Side-chain swaps in a nanobody against uroporphyrin-III C-methyltransferase

The starting design is a nanobody modelled with all three CDR loops against a bacterial uroporphyrin-III C-methyltransferase. CDR1 and CDR3 lie along the target loop around W26 and R28, CDR2 reaches target K32 and K42, and CDR3 also meets the helix bearing target R51 and K52. All structures and binding effects here are computed, not measured, and may be mistaken.

Target sequence: MDIQIKRIYEDVTKIDGFRVLVDRIWPRGVSKEDAKLDEWMKEIAPSTELRKWFDHKEERFDSFVKKYNEELKNHSDLVEKLLETAKDKRLTLLYGAKDEKNNQAVVLKTYLENN

Starting nanobody: QVQLVESGGGLVQAGGSLRLSCAASGNISDSYEMGWYRQTPGSQRELVATIILSGIPPAGNTNYVDSVKGRFTISGDNAKNTVYLQMSSLKPEDTAVYYCNLEQEEPGGGGYEDYWGQGTQVTVSS

Here is the predicted structure of the unmutated complex.
């Protein structure tokens, strides 16, 4: 299974495969044309309440992982869609956060790899 | 900076209706989330309803707390950066201070700006 994680502000490449944005709010300063998304899957992103609670606080990330995994159990249809895509081509999970280690795309990638 | 101006709160009898408005001005992104939260003394602020306002389709995704589904409707006017909460079939337990919220990504990405109004009191009497 070939899943990569990329900030949406990084250059688009042909080896990105299927490009999915997993933010609930569209990233500032990126046009739809430049993003070259195959999908904006905002419904799989953390809930508004979970995102506000996390507030990019590194000390909350372990708890964030647990809470977001519980939310992902309610999105089995979207998870299945991503798993099916990843069978045939690279799946690129796009996100806006500056913290490349403690973000929802990292959690989602791990969730997909364990299923 | 972003400023939020709320209006429409007040006193109403149970079963009645109110419409809240919140107009945003200032340095507002092309895509942001607005909504209404409410708070009673001694409790944390609770999400009531949110809507995504975006110049990039699809827009208008809404979210509601279960206790208001079917009774409250959030709507927005992206051109005016304004959201409305139509509250119908009001109950005494809806009594609270209602706060407008706007959230958008920081310039350059990686974080969120979070703005709150001053709050407007909604009181529902029996």
């Amino acid at each position: 299974m070939d899943i990569q994680i990329k900030r949406i502000y990084e250059d688009v490449t042909k080896i990105d495969g299927f490009r999915v944005l997993v933010d609930r709010i569209w990233p500032r300063g990126v046009s739809k044309e430049d993003a070259k998304l195959d999908e904006w899957m905002k419904e799989i992103a953390p809930s508004t309440e979970l995102r506000k609670w996390f507030d990019h606080k590194e000390e909350r990330f372990d708890s964030f992982v647990k809470k977001y995994n519980e939310e992902l159990k309610n999105h089995s249809d979207l998870v299945e869609k991503l798993l099916e895509t990843a069978k045939d081509k690279r799946l690129t999970l796009l996100y806006g956060a500056k913290d490349e280690k403690n973000n929802q795309a990292v959690v989602l990638k791990t969730y997909l790899e364990n299923n | 900076q972003v400023q939020l101006v709320e209006s429409g709160g007040g006193l109403v009898q149970a079963g009645g209706s109110l419409r809240l408005s919140c107009a945003a001005s200032g340095n507002i992104s092309d895509s942001y989330e607005m909504g209404w939260y409410r708070q009673t003394p001694g409790s944390q602020r609770e999400l009531v309803a949110t809507i995504i306002l975006s110049g990039i389709p699809p827009a208008g995704n809404t979210n509601y707390v279960d206790s208001v589904k079917g009774r409250f409707t959030i709507s927005g006017d992206n051109a005016k950066n304004t959201v409305y909460l139509q509250m119908s079939s009001l109950k005494p337990e809806d009594t609270a201070v209602y706060y407008c919220n706007l959230e958008q990504e920081e310039p350059g990405g990686g974080g969120y700006e979070d703005y709150w109004g001053q709050g407007t009191q909604v009181t529902v009497s029996s």

Numbering runs sequentially along each chain, not by an antibody scheme. Each step makes swaps in the binder and is compared with the reference, the best design up to that point.

What does S29A/D114N do? In CDR1, S29 rests against target R28, while D114 in CDR3 forms a salt bridge with target K52.

Result: Predicted binding is improved, and this becomes the reference. A29 still rests on R28, and N114 hydrogen-bonds to K52. A charge at 114 seems dispensable, but the contacts do not explain the gain.

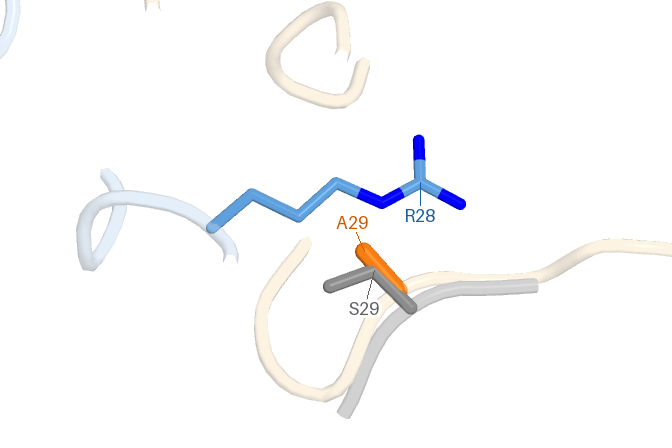
S29A beside target R28, with the old side chain gray, the new one orange and target residues blue. In every panel, a dashed line is a polar contact in that particular model; the text goes by what most predictions agree on, which may be fewer bonds.

How does E103Y fare? E103 in CDR3 forms salt bridges with target R51 and K52.

Result: The design ranks lower. Y103 packs against target I25, R51 and K52, but a neutral ring probably cannot make up for the lost charge pairing.

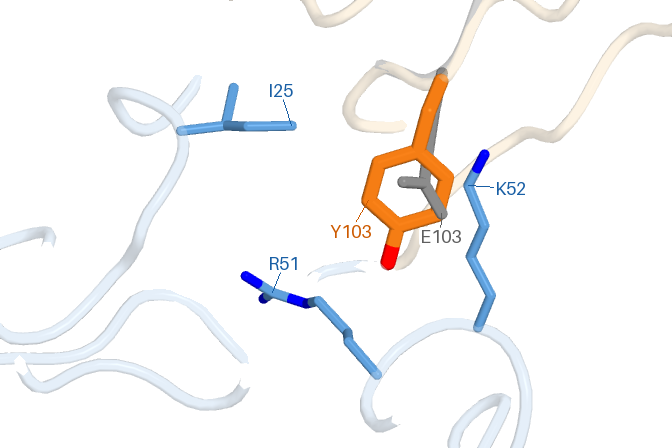
E103Y with target I25, R51 and K52.

What about N101I/G108D, both in CDR3? N101 hydrogen-bonds to target K52, and the G108 backbone to target R7.

Result: The modelled interaction gets much weaker. D108 pairs with target K98, but the R7 bond is gone and I101 only grazes K52. Either loss could outweigh the new salt bridge.

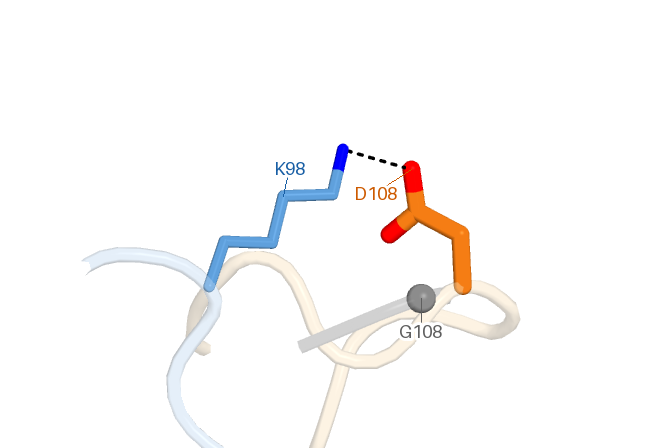
G108D with target K98.

What follows from E103D/G109N? E103 bridges target R51 and K52, and G109, further along CDR3, bonds backbone to backbone with target K98.

Result: The predicted effect is strongly negative. The shorter D103 keeps its salt bridge only to R51, N109 hardly reaches K98, and binder G108 loses target R7. Shorter reach or a disturbed glycine stretch may be responsible.

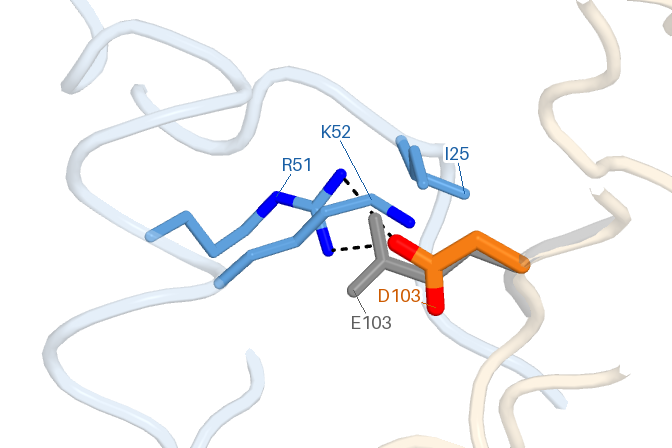
E103D with target I25, R51 and K52.

How does CDR3 respond to Q104E/E105Y/E113Q? Q104 brushes target R28, and E113 forms a salt bridge with it. E105 contacts target Y9, P27 and R28 and sits near the like-charged D23.

Result: The modelled interaction gets stronger, and all three swaps are carried forward. E104 takes over the R28 salt bridge as Q113 lets go. Y105 hydrogen-bonds to D23 and packs on target I25, W26, P27 and G96. Relieved repulsion and fuller packing plausibly help, though no swap is isolated.

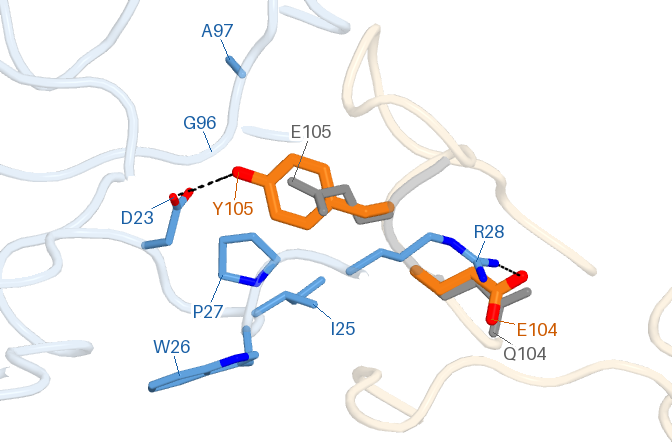
E105Y and Q104E with target D23, I25 to R28, G96 and A97.

Where does P58N/P107M/N114H lead? The backbone of P58 in CDR2 bonds to target K42, P107 in CDR3 leans on target R28, and N114 bonds to target K52.

Result: Predicted binding is sharply reduced. N58 and M107 keep those partners, but H114 makes no lasting contact, and binder N61 loses its bond to target E43. Replacing prolines may also loosen the loops.

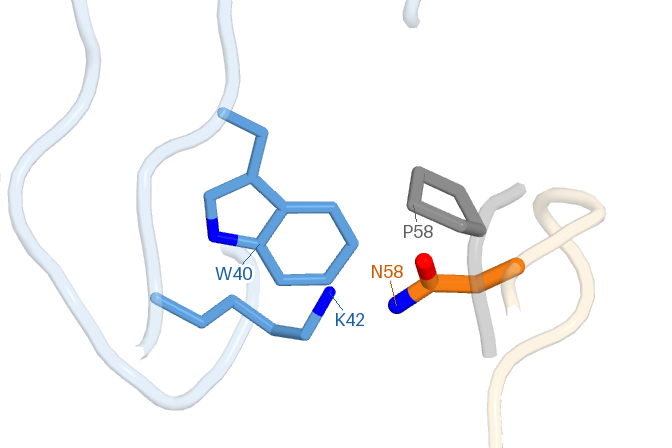
P58N with target W40 and K42.

Does E104D matter? E104 holds the salt bridge to target R28.

Result: The swap is predicted to be deleterious. D104 keeps the bridge, and other contacts both come and go, leaving no clear cause. The shorter side chain may shift the loop.

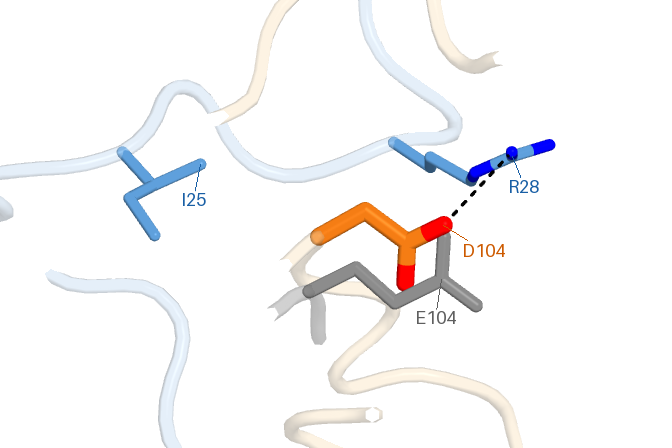
E104D with target I25 and R28.

What happens with Y105W? Y105 hydrogen-bonds to target D23 and packs against I25, W26, P27 and G96.

Result: This design ranks higher and is the new reference. W105 gives up the D23 hydrogen bond but bonds to the backbone of target I25, and its packing extends to R28 and A97. The larger ring probably fills this site better.

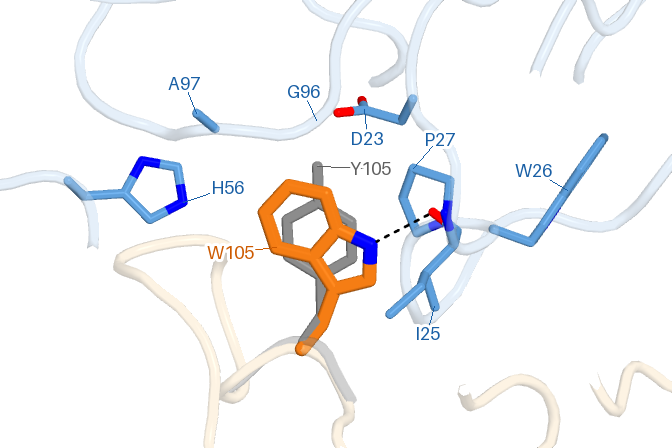
Y105W with target D23, I25 to P27, H56, G96 and A97.

And G109Q? G109 makes the backbone hydrogen bond to target K98.

Result: The design ranks far lower, and no reliable binding pose emerges. The loop may need a backbone shape, or a closeness of approach, that glycine allows most easily.

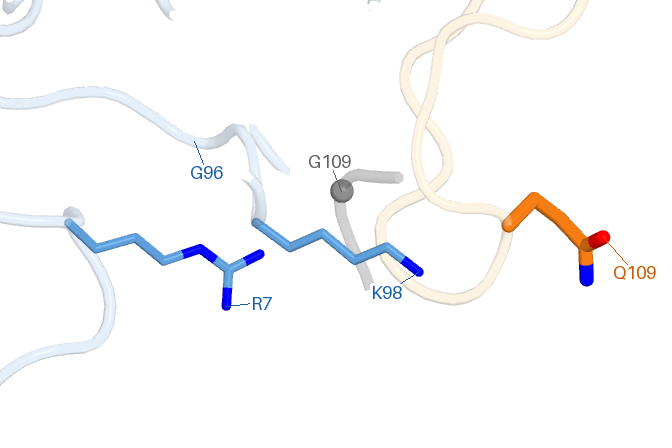
G109Q laid onto the earlier design's pose, with target R7, G96 and K98.

What comes of N101E/Y112N? N101 bonds to target K52, while Y112 in CDR3 packs against target I25, R51 and H56.

Result: The pair is predicted to be highly deleterious, with the binder's placement left uncertain. Losing the ring is a plausible cause, but the effect of N101E cannot be separated.

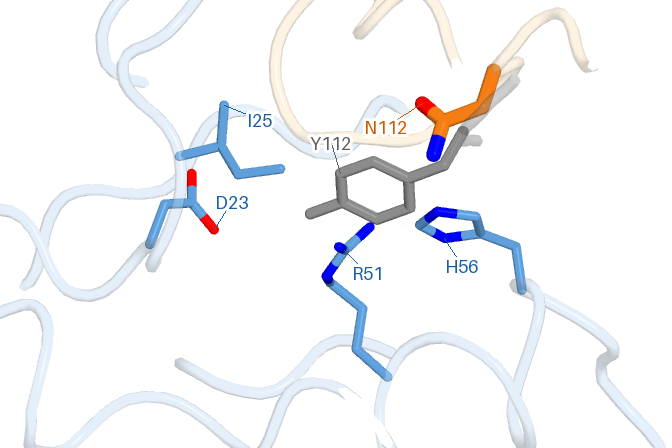
Y112N with target D23, I25, R51 and H56.

What does Y112G do alone? It removes the side chain lying against target I25, R51 and H56.

Result: Predicted binding is greatly reduced, and the model finds no convincing pose. This suggests the tyrosine anchors CDR3 between the target's loops and helix.

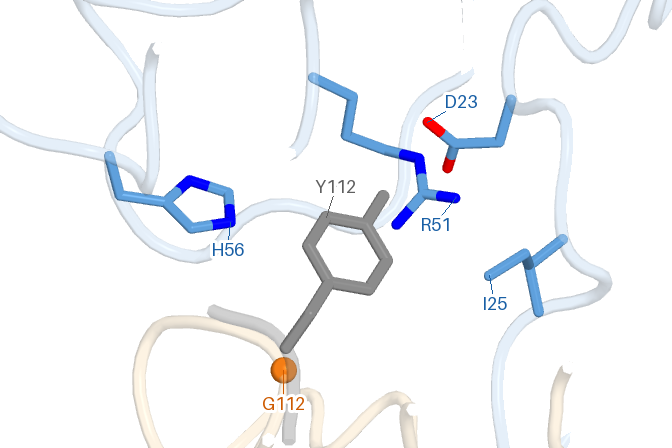
Y112G with target D23, I25, R51 and H56.

How does A29Y/P58W turn out? A29 now only skims target R28, and the P58 backbone bonds to target K42.

Result: The modelled interaction gets far weaker. Y29 packs on R28 and bonds to the target's G29 backbone, and W58 lies against target W26, K32 and W40. However, binder positions 58 and 61 lose their K42 hydrogen bonds and I56 leaves W40, so the added bulk may displace useful contacts.

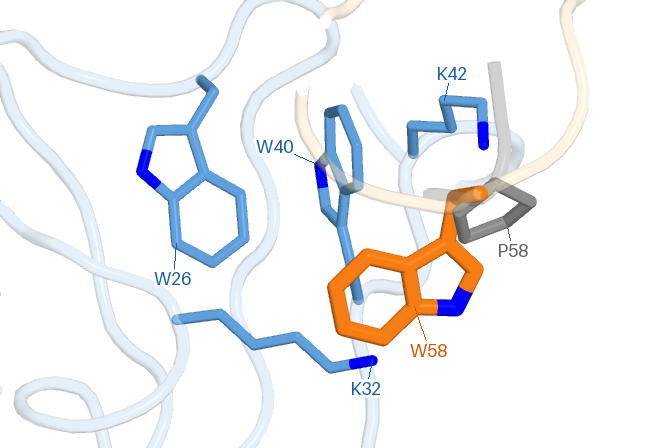
P58W with target W26, K32, W40 and K42.

What is the effect of S54M/P107L? S54 in CDR2 lightly touches target W26 and W40, and P107 rests on target R28.

Result: The predicted effect is large and negative. M54 packs on W40 and L107 on R28, while binder I56 loses W40 and P58 loses target K42. Crowding in CDR2 or a less rigid CDR3 could account for it.

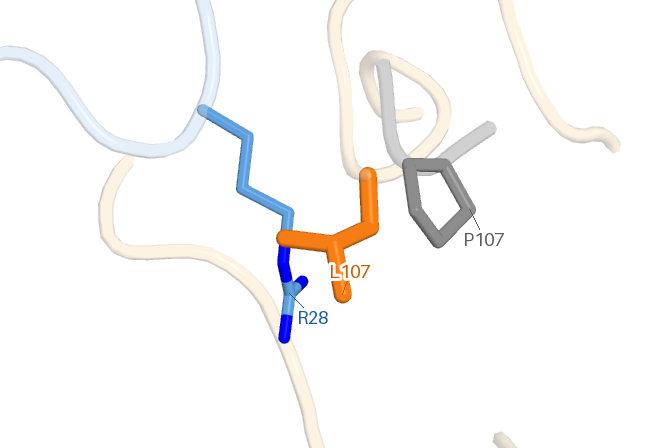
P107L with target R28.

How about Y32M/T50S/E103D? Y32 in CDR1 grazes target I25, T50 in CDR2 grazes target R24 and T48, and E103 bridges target R51 and K52.

Result: The variant ranks much lower. M32 remains marginal, S50 loses touch, and D103 keeps both salt bridges. Binder E33 loses its salt bridge to R24, which may contribute, but the cause is unclear.

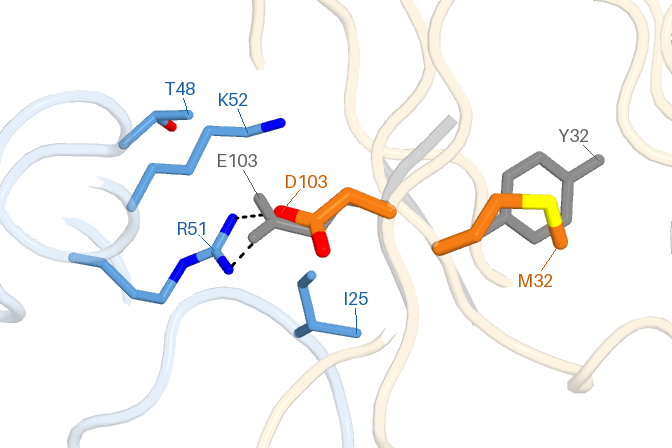
E103D and Y32M with target I25, T48, R51 and K52.

What does W105E/Q113Y/N114D bring? W105 fills the site beside target D23 and P27, Q113 skims target R28, and N114 bonds to target K52.

Result: Predicted binding is heavily reduced. D114 restores a salt bridge to K52 and Y113 adds little, while E105 sheds most of the packing and puts negative charge near D23, the likeliest cost.

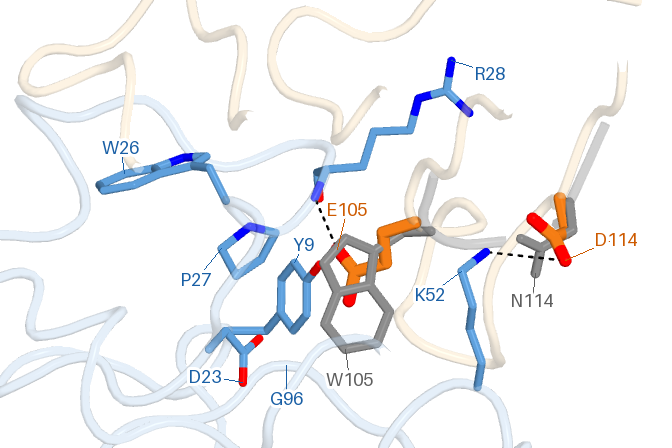
W105E and N114D with target Y9, D23, W26 to R28, K52 and G96.

What of I56S/G109K/G111D? I56 in CDR2 packs against target W26, K32 and W40. In CDR3, G109 bonds to target K98 and G111 brushes target H56.

Result: The design ranks far lower and has no dependable pose. Replacing G109 may be enough, given G109Q, though removing hydrophobic packing at 56 could add to it.

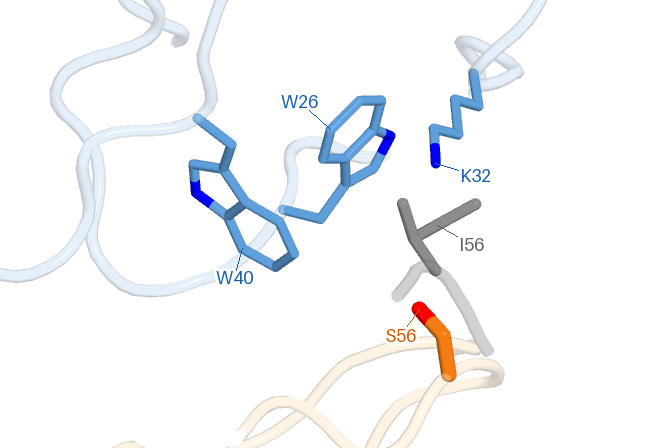
I56S laid onto the earlier design's pose, with target W26, K32 and W40.

How is S31T/I56L/P58E received? S31 in CDR1 touches target W26, I56 packs on target W26, K32 and W40, and P58 bonds to target K42.

Result: These swaps are predicted to be strongly deleterious, and the pose is uncertain. The surface around W26 may be sensitive to shape, but no single swap can be blamed.

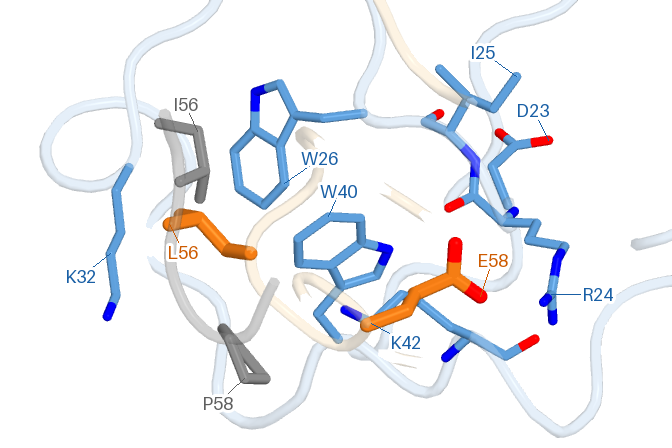
P58E and I56L laid onto the earlier design's pose, with target D23 to W26, K32, W40 and K42.

What happens with D30S/W105E/G108R? D30 in CDR1 has no stable target contact, W105 packs beside target D23, and the G108 backbone bonds to target R7.

Result: The modelled interaction gets much weaker. S30 stays clear of the target, and R108 keeps the R7 bond while reaching target Y9. E105 again trades packing for likely repulsion from D23, the probable main cause.

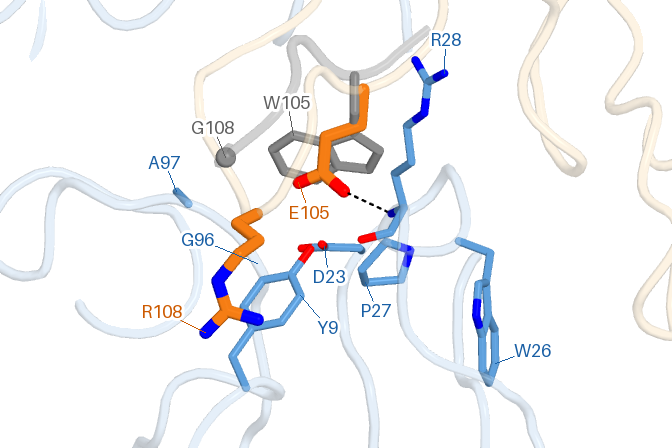
W105E and G108R with target Y9, D23, W26 to R28, G96 and A97.

The best design overall is the reference set by Y105W. It differs from the start by S29A/Q104E/E105W/E113Q/D114N, ranks far higher, and has a confidently predicted interface.

Final nanobody: QVQLVESGGGLVQAGGSLRLSCAASGNIADSYEMGWYRQTPGSQRELVATIILSGIPPAGNTNYVDSVKGRFTISGDNAKNTVYLQMSSLKPEDTAVYYCNLEEWEPGGGGYQNYWGQGTQVTVSS

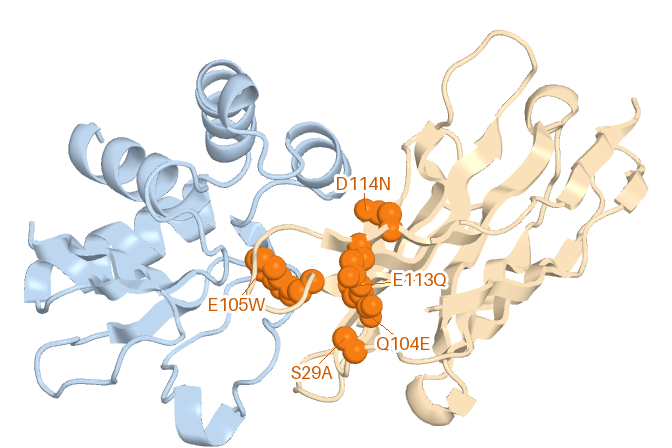
The final complex, with the target pale blue, the binder pale orange and side chains that differ from the start as orange spheres.

For this target, the predictions favor a CDR3 with a large aromatic at 105, tryptophan over tyrosine, and Y112 against target I25, R51 and H56. They favor glutamate at 103 for target R51 and K52, glutamate over aspartate at 104 for R28, and glycine at 109 beside K98. In the final model, binder N101 and N114 supply neutral hydrogen bonds to K52, E33 pairs with target R24 and R51, I56 covers target W26 and W40, and P58 and N61 hold target K42.

The predictions argue against stripping the ring from 112, adding a side chain at 109, or putting one in place of the charge at 103. On evidence from combined swaps only, they also disfavor an acid at 105 near target D23, extra bulk in CDR2, and replacing P58, P107 or G108.